# Fitting an antibody Fv to a Nocardioides DUF3263 protein

The starting Fv covered a surface of the Nocardioides DUF3263 domain-containing protein made of arginine-bearing helices and a loop carrying tryptophan, lysine and tyrosine. All structures and outcomes here were computed, and none was tested at the bench.

Target sequence: MVDLSPRDRELLTVEREWWKYADAKDAAIRERLGLTPETYYRALSEIIDLPGALAHDPLLVKRLRRQRQARQRQRQEGRLGRFGGPTGH

Starting Fv: VH: QVQLQESGPGLVKPSETLSLTCTVSGYSISSAYDQGWIRQPPGKGLEWIGSIDSYGNTNYNPSLKTRVTISVDTSKNQFSLKLSSVTAADTAVYYCARLDIQKDMLTGTIVFAIDIWGQGTMVTVSS VL: QSALTQPPSASGSPGQSVTISCTGTSSDVMGYDSVSWYQQHPGKAPKLMIYEDSFRNSGVPDRFSGSKSGNTASLTVSGLQAEDEADYYCSSADSSLHAVFGGGTKLTVL

A model of the two together, with the target as the first chain:
């Protein structure tokens, strides 16, 4: 199993702990990591699919995977509702 | 393999200080996890004692707060509990634990669970 | 006083389902925080069964399920087996990280 890089571990640490030292998550992302929120969330989405991430912080990684899946499902339901309209559902 | 192991005296005299150490293997206590202590009097339920985070911040059960100190020694990968001025009511099995704590960005709610428990150590307060 | 209330006991026959409730006395204690469930066999440390109201911890059989509605969380054990006989505790914490446990439920398998 390939261990997470120090940078990947740092992203997971920000995800778990940002609320302890910052008023806003986006500010914590910029200040601690030097990333835009878009870059951060794209990197995070890739990191949580790594076996090393699951081994490092299984409950956080499972929580993040569930949240990603829920967003994908909500986006698909919104598209179906938009195309199907309120009259057919 | 993640393991937490409590150690310390099994017998403490009334009015003295109960002192326990938790030795952690399989992860670093300087990581993003919080560490905690829970106790259970014989034949009774679980009671939260308190926690310490990777920044040294503590959160104590209000009913115990004046008597509790939780601290870390990152060089030994250990954290500890001190409970002062003990009485027979402090007789219990003491557990150290790893905590899953996060704030959900979307809702602002706190996720809280006790992820990994130590085996527990019995401490008896007796004169 | 903020507390989590559990029935002191529950029972069922092998193969049946049993549900254990956990009710908060104040929304301030339970209003924004997740509920977790712990199983404790005699003489053993508790172990995490359910976290965030409904998710099974690694290695927990799918016959254990959790739910939460309003101020009440529930643990359901379906397909009851002899080894399910244990004490069960719910827990939650407020935004100040002051955790609380329910009083515990002794589950007996008849």
């Amino acid at each position: 199993m390939v261990d997470l890089s120090p940078r990947d571990r740092e992203l997971l640490t920000v995800e778990r702990e940002w609320w302890k030292y910052a008023d806003a998550k986006d500010a914590a992302i910029r200040e601690r990591l030097g990333l835009t929120p878009e870059t951060y969330y794209r990197a995070l989405s890739e990191i949580i699919d790594l076996p090393g991430a699951l081994a490092h912080d299984p409950l956080l990684v499972k929580r993040l995977r569930r949240q990603r899946q829920a967003r994908q499902r909500q986006r698909q339901e919104g598209r179906l509702g938009r195309f199907g309209g309120p009259t057919g559902h | 393999q993640v393991q937490l192991q409590e150690s310390g005296p099994g017998l403490v005299k009334p009015s003295e200080t109960l002192s326990l150490t938790c030795t952690v293997s399989g992860y670093s206590i300087s990581s993003a996890y919080d560490q905690g202590w829970i106790r259970q009097p014989p034949g009774k339920g679980l009671e939260w004692i308190g926690s310490i985070d990777s920044y040294g911040n503590t959160n104590y059960n209000p009913s115990l707060k004046t008597r509790v100190t939780i601290s870390v020694d990152t060089s030994k990968n250990q954290f500890s509990l001190k409970l002062s001025s003990v009485t027979a009511a402090d007789t219990a099995v003491y557990y150290c634990a790893r905590l899953d704590i996060q704030k959900d960005m979307l809702t602002g709610t706190i996720v809280f669970a006790i992820d990994i428990w130590g085996q527990g150590t019995m401490v008896t307060v007796s004169s | 006083q903020s507390a989590l209330t559990q029935p002191p006991s529950a029972s069922g026959s092998p193969g049946q389902s049993v549900t254990i409730s956990c009710t908060g006395t104040s929304s301030d204690v339970m209003g924004y925080d997740s509920v977790s469930w712990y199983q404790q066999h005699p003489g053993k440390a508790p172990k995490l069964m359910i976290y965030e109201d409904s998710f099974r911890n690694s290695g927990v059989p799918d016959r254990f399920s959790g739910s939460k509605s309003g101020n009440t969380a529930s643990l359901t054990v379906s397909g009851l087996q002899a080894e399910d006989e244990a004490d069960y505790y719910c827990s939650s914490a407020d935004s100040s990280l002051h955790a609380v446990f329910g009083g515990g439920t002794k589950l007996t398998v008849l």

Numbering runs sequentially along each chain, without an antibody scheme. Binder residues are marked heavy-chain or light-chain, and unmarked residues are the target's. Each trial modified the incumbent, the best design so far. Edits always came in groups, so individual contributions are inferences.

## The tryptophan loop and its flanking helices

Trial 1 made heavy-chain Y33F and I101G, and predicted affinity fell. Lacking the hydroxyl, heavy-chain Phe33 lost the hydrogen bond to Asp57 and rested against Arg16. Heavy-chain Gly101 traded a backbone hydrogen bond to Arg16 for one to Trp19, but had no side chain to cover the indole. New hydrogen bonds to Tyr21 apparently did not compensate.

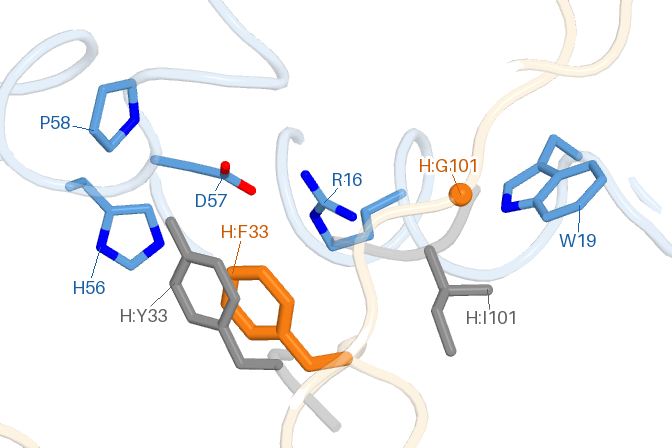
Heavy-chain Y33F and I101G near Arg16, Trp19 and Asp57, with old side chains gray, new ones orange and target residues blue. Each close-up shows one of several predicted models, with close polar atoms joined by dashes; only those that persist from model to model count as bonds in the text.

With heavy-chain S31G, S54E and I101M in trial 2, the modelled interface deteriorated sharply. No reliable pose emerged. Heavy-chain Ser54 had grazed Glu17, so a glutamate there may have been repelled, while methionine replaced a stiffer, branched contact with Trp19.

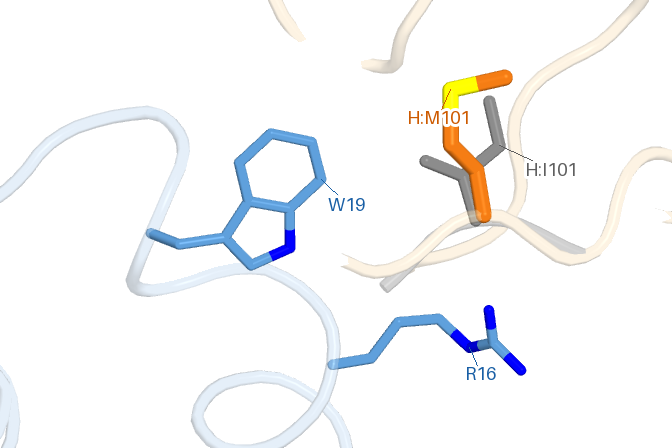
Heavy-chain I101M beside Arg16 and Trp19.

Trial 3, light-chain E52W, F55W and S58D, was predicted to destabilize the complex severely. The Fv could not be placed with confidence. Light-chain Glu52 had formed salt bridges with Arg63 and Arg66, which tryptophan cannot do, and enlarging light-chain Phe55 may have crowded Arg66.

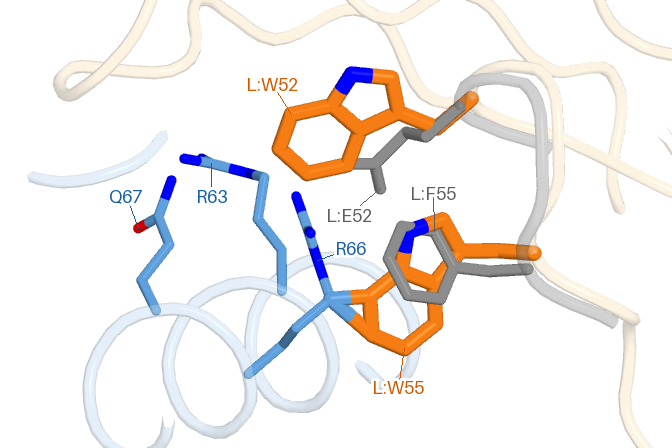
Light-chain E52W and F55W with Arg63, Arg66 and Gln67.

In trial 4, heavy-chain Y55R, I101L and M105S raised predicted affinity, replacing the start as incumbent. Heavy-chain Arg55 kept the tyrosine's contact with Tyr21 but left Glu17 and Lys20, and approached the like-charged Arg32. Heavy-chain Leu101 preserved the Arg16 backbone bond and Trp19 packing, while heavy-chain Ser105 touched Trp18 as well as Lys25. Elsewhere, heavy-chain Asp34 no longer sat close to Glu17, plausibly easing repulsion.

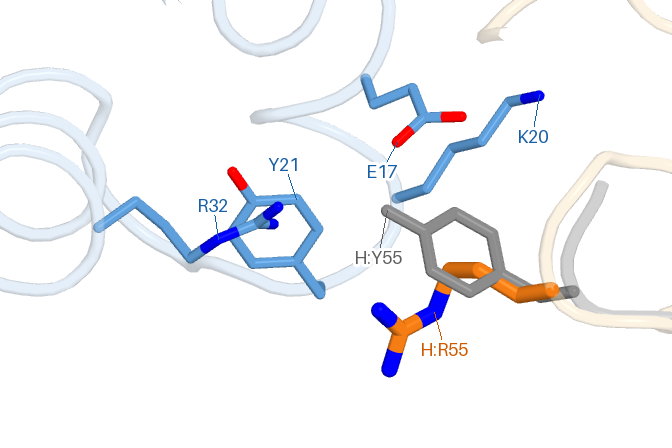
Heavy-chain Y55R among Glu17, Lys20, Tyr21 and Arg32.

## CDR-H3 and its surroundings

Trial 5 introduced heavy-chain Q102G and L106M; predicted affinity held about level, and the incumbent stayed. Glycine gave up the glutamine's hydrogen bonds to Glu15 and Arg63. The pose shifted, the methionine reached Tyr41, and heavy-chain Leu101 gained a backbone hydrogen bond to Lys20, so gains and losses may have cancelled.

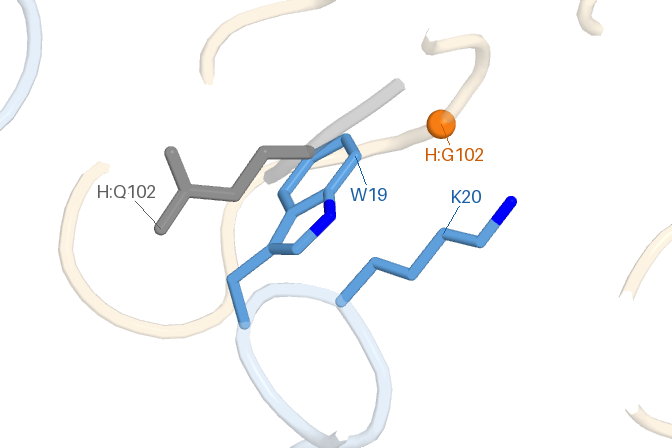
Heavy-chain Q102G near Trp19 and Lys20, with the old binder superimposed on the new pose.

Trial 6 combined heavy-chain S105N and D115R with light-chain L97Y, and predicted affinity fell steeply. The pose became uncertain. The replaced residues had touched Trp18 and Lys25, Leu59, and Trp19, respectively. Turning an acid into arginine beside a basic helix is one plausible cause.

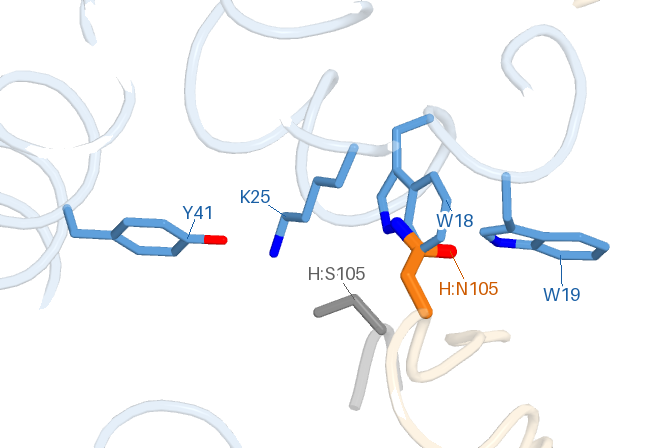
Heavy-chain S105N with Trp18, Trp19, Lys25 and Tyr41, with the variant placed in the earlier pose.

Heavy-chain Q102G and S105P, in trial 7, decreased predicted affinity. The glutamine's hydrogen bonds again vanished as the pose shifted, and proline lay against Lys20 and Ala22 where serine had met Trp18 and Lys25. Proline restricts the backbone and lacks an amide hydrogen, which may suit this loop poorly.

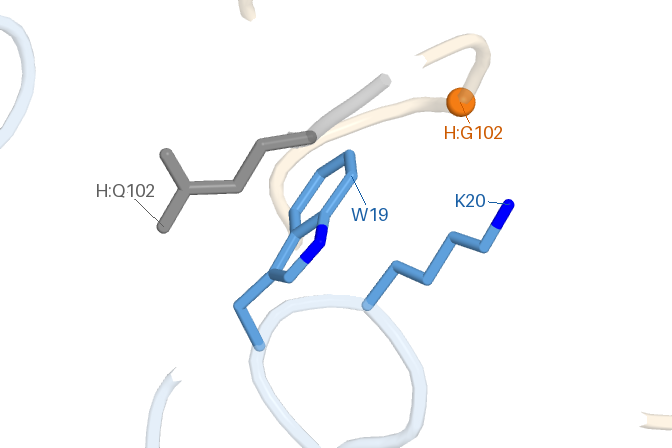
Heavy-chain Q102G beside Trp19 and Lys20, with the old binder overlaid on the new pose.

## Around Glu17, Asp57 and Leu59

Trial 8 tested heavy-chain Y33L and S54P with light-chain S58G, and the modelled interface deteriorated badly. There was no dependable pose to inspect. Heavy-chain Tyr33 had hydrogen-bonded to Asp57 and the His56 backbone, and heavy-chain Ser54 to Glu17; neither replacement offered a hydroxyl.

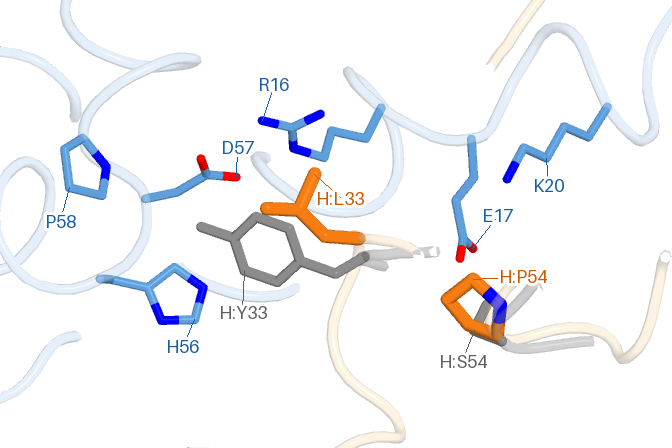
Heavy-chain Y33L and S54P near Arg16, Glu17, His56 and Asp57, with the variant set in the earlier pose.

In trial 9, heavy-chain S31N and D115W brought a large decrease in predicted affinity. Placement was again unresolved. Heavy-chain Ser31 had only brushed Glu17, whereas heavy-chain Asp115 had rested on Leu59, where tryptophan perhaps added too much bulk or removed useful negative charge.

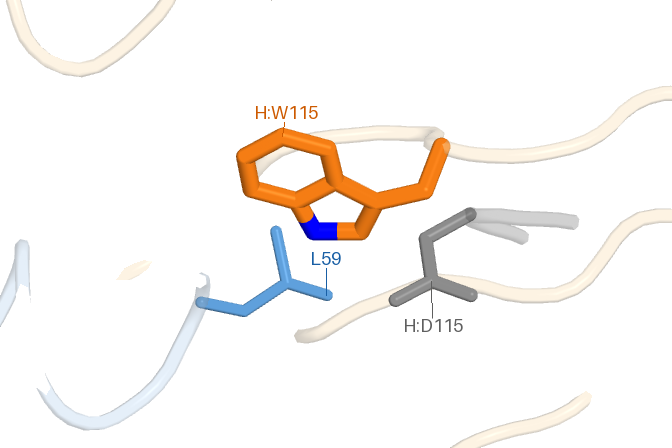
Heavy-chain D115W next to Leu59.

Trial 10 joined heavy-chain L106W to light-chain Y51R and F55M, and was predicted to destabilize the complex strongly. The tryptophan found new contacts with Gln67, Arg71 and the target's tail, and methionine kept the packing against Arg66. However, light-chain Arg51 lost the tyrosine's hydrogen bond to Arg66 and put positive charge near both Arg63 and Arg66, a likely penalty.

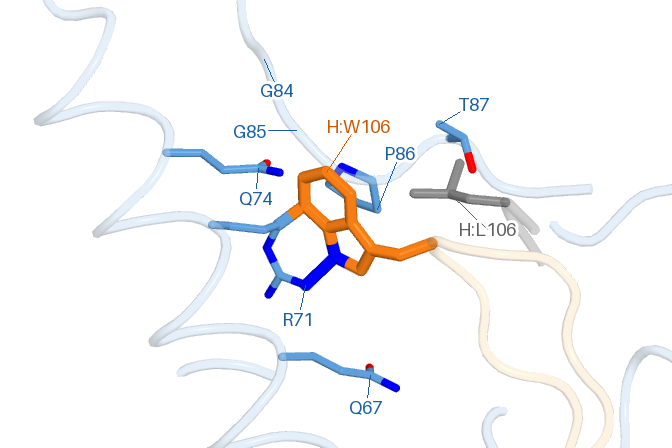
Heavy-chain L106W with Gln67, Arg71, Gly85, Pro86 and Thr87.

## Between Trp19 and the basic helix

With heavy-chain Q102G and V111I in trial 11, the modelled interface improved, giving a new incumbent. The valine had touched Arg63; the larger isoleucine spanned Arg63 and Trp19. In the shifted pose, heavy-chain Ser105 paired backbone to backbone with Trp19 and heavy-chain Leu101 bonded to Lys20, although heavy-chain Tyr33 left Asp57. The same glycine had appeared in level and poorer designs, so its value seemed to depend on its partner edit.

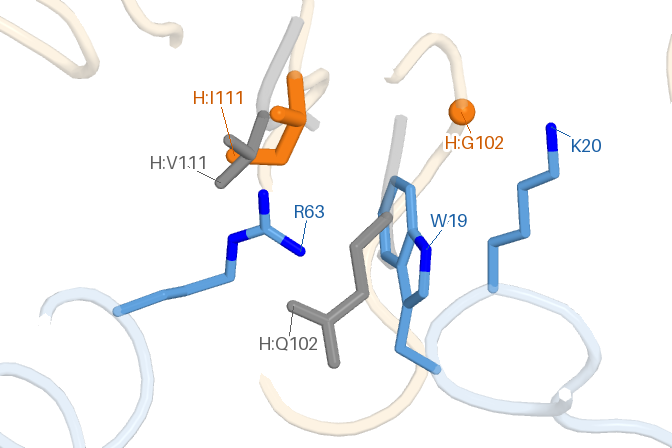
Heavy-chain Q102G and V111I with Trp19, Lys20 and Arg63, with the old binder superimposed on the new pose.

Trial 12 made heavy-chain Y33E, L101F and L106Y, and predicted affinity fell a long way. Heavy-chain Glu33 gave up Arg16 and sat against Asp57, probably repelling it. The backbone bond from heavy-chain position 101 switched from Lys20 to Arg16, and heavy-chain Tyr106 merely skimmed Arg71, losing the leucine's contact with Tyr41.

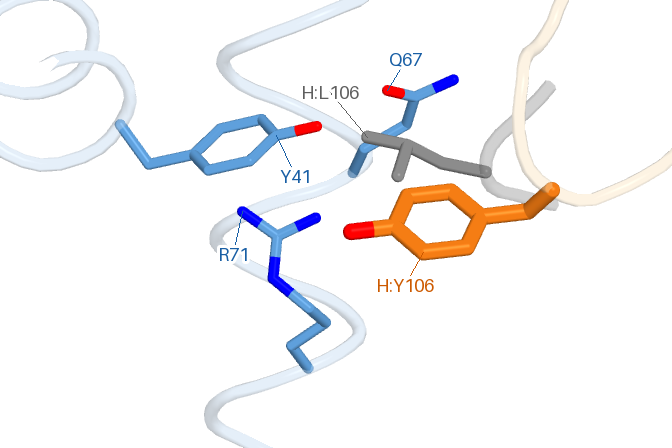
Heavy-chain L106Y with Tyr41, Gln67 and Arg71.

Trial 13, heavy-chain A32G and A113I with light-chain F55E, was predicted to stabilize the complex, and all three were carried forward. Light-chain Glu55 lost the phenylalanine's contact with Lys62 but formed a salt bridge with Arg66, complementing this basic helix. Heavy-chain Ile113 settled against Leu59, which alanine had scarcely reached, while heavy-chain Gly32 loosened contact with Arg16 and Glu17.

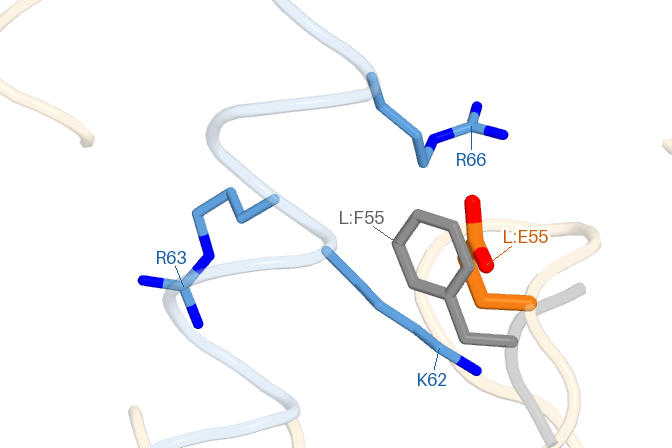
Light-chain F55E alongside Lys62, Arg63 and Arg66.

After heavy-chain D53L and D104Y plus light-chain E55S in trial 14, predicted affinity decreased greatly. The edits removed, respectively, hydrogen bonds to Tyr21 and Gln67 and the salt bridge to Arg66. Heavy-chain Tyr104 lay against Trp19 and Arg63, seemingly a poor exchange for three acids facing a basic surface.

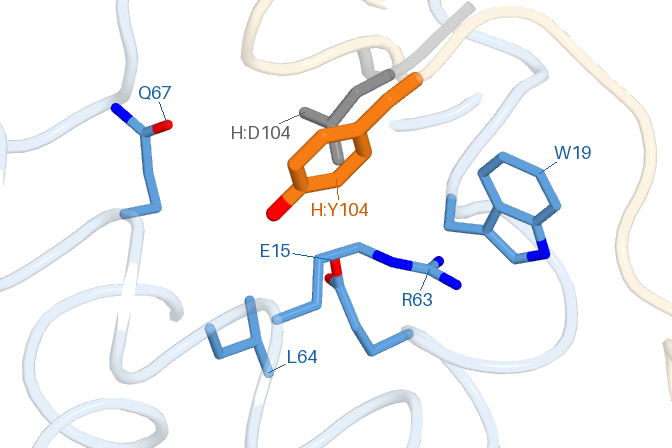
Heavy-chain D104Y near Trp19, Arg63 and Gln67.

Trial 15 brought heavy-chain D100G and T107V with light-chain S54T, and the modelled interface deteriorated severely. No trustworthy pose remained. Heavy-chain Asp100 had bridged Arg16 and Arg63, making its loss the leading suspect, although heavy-chain Thr107 had also touched Gln67 and light-chain Ser54 had hydrogen-bonded to Arg66.

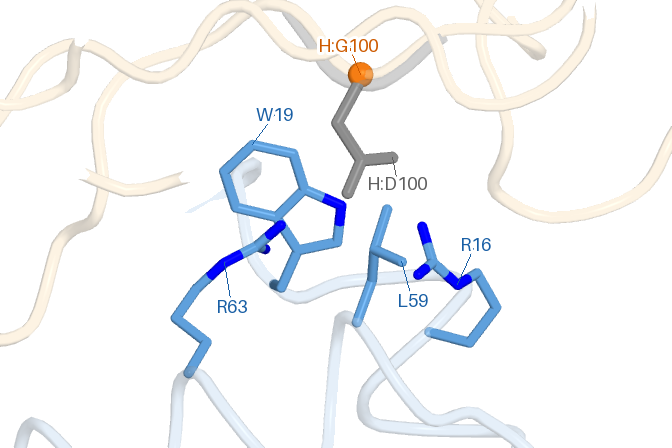
Heavy-chain D100G with Arg16, Trp19, Leu59 and Arg63, with the variant placed in the earlier pose.

Heavy-chain S31Y and G102L, in trial 16, made predicted affinity fall sharply. The tyrosine gained packing and a hydrogen bond to Asp57, and leucine pressed on Trp19 and Lys20, which glycine had hardly touched. But the pose shifted, breaking the salt bridge from heavy-chain Asp100 to Arg63 and the hydrogen bonds to Lys20 and Gln67. The added bulk may have displaced more valuable interactions.

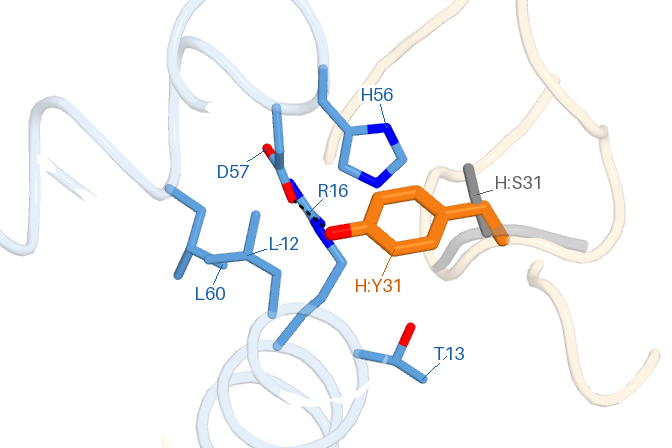
Heavy-chain S31Y near Thr13, Arg16, His56 and Asp57, with the old binder overlaid on the new pose.

## The whole interface

The best design came from trial 13, with predicted affinity far above the start. It carried heavy-chain A32G, Y55R, I101L, Q102G, M105S, V111I and A113I, plus light-chain F55E.

Final Fv: VH: QVQLQESGPGLVKPSETLSLTCTVSGYSISSGYDQGWIRQPPGKGLEWIGSIDSRGNTNYNPSLKTRVTISVDTSKNQFSLKLSSVTAADTAVYYCARLDLGKDSLTGTIIFIIDIWGQGTMVTVSS VL: QSALTQPPSASGSPGQSVTISCTGTSSDVMGYDSVSWYQQHPGKAPKLMIYEDSERNSGVPDRFSGSKSGNTASLTVSGLQAEDEADYYCSSADSSLHAVFGGGTKLTVL

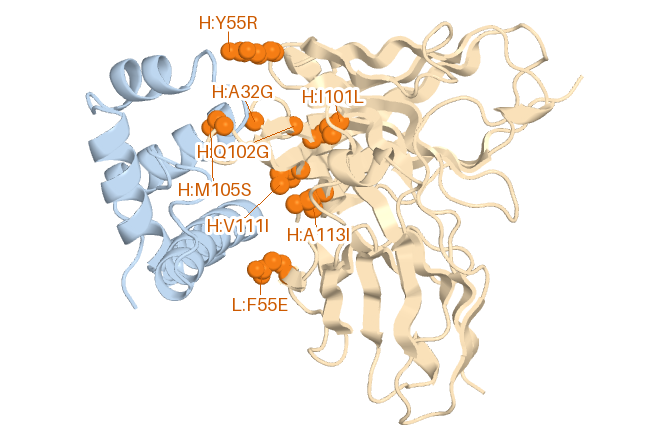
The final complex, with the target pale blue, the binder pale orange and side chains that differ from the start as orange spheres.

The predictions favored acids facing the target's positive charges: heavy-chain Asp100 at Arg16 and Arg63, heavy-chain Asp34 at Lys20, light-chain Glu52 at Arg63 and light-chain Glu55 at Arg66. Heavy-chain Asp53 and Asp104 supplied hydrogen bonds, while heavy-chain Arg55 ended up paired with the target's Asp23.

In CDR-H3, they favored aliphatic side chains at heavy-chain positions 106, 111 and 113, covering Tyr41, Trp19 and Leu59. Small residues at heavy-chain positions 102 and 105 accompanied backbone bonding to the tryptophan loop. Designs fared poorly in the models when they stripped acids from the interface, put arginine beside the basic helix or glutamate beside Asp57, or added bulk at the expense of established polar contacts.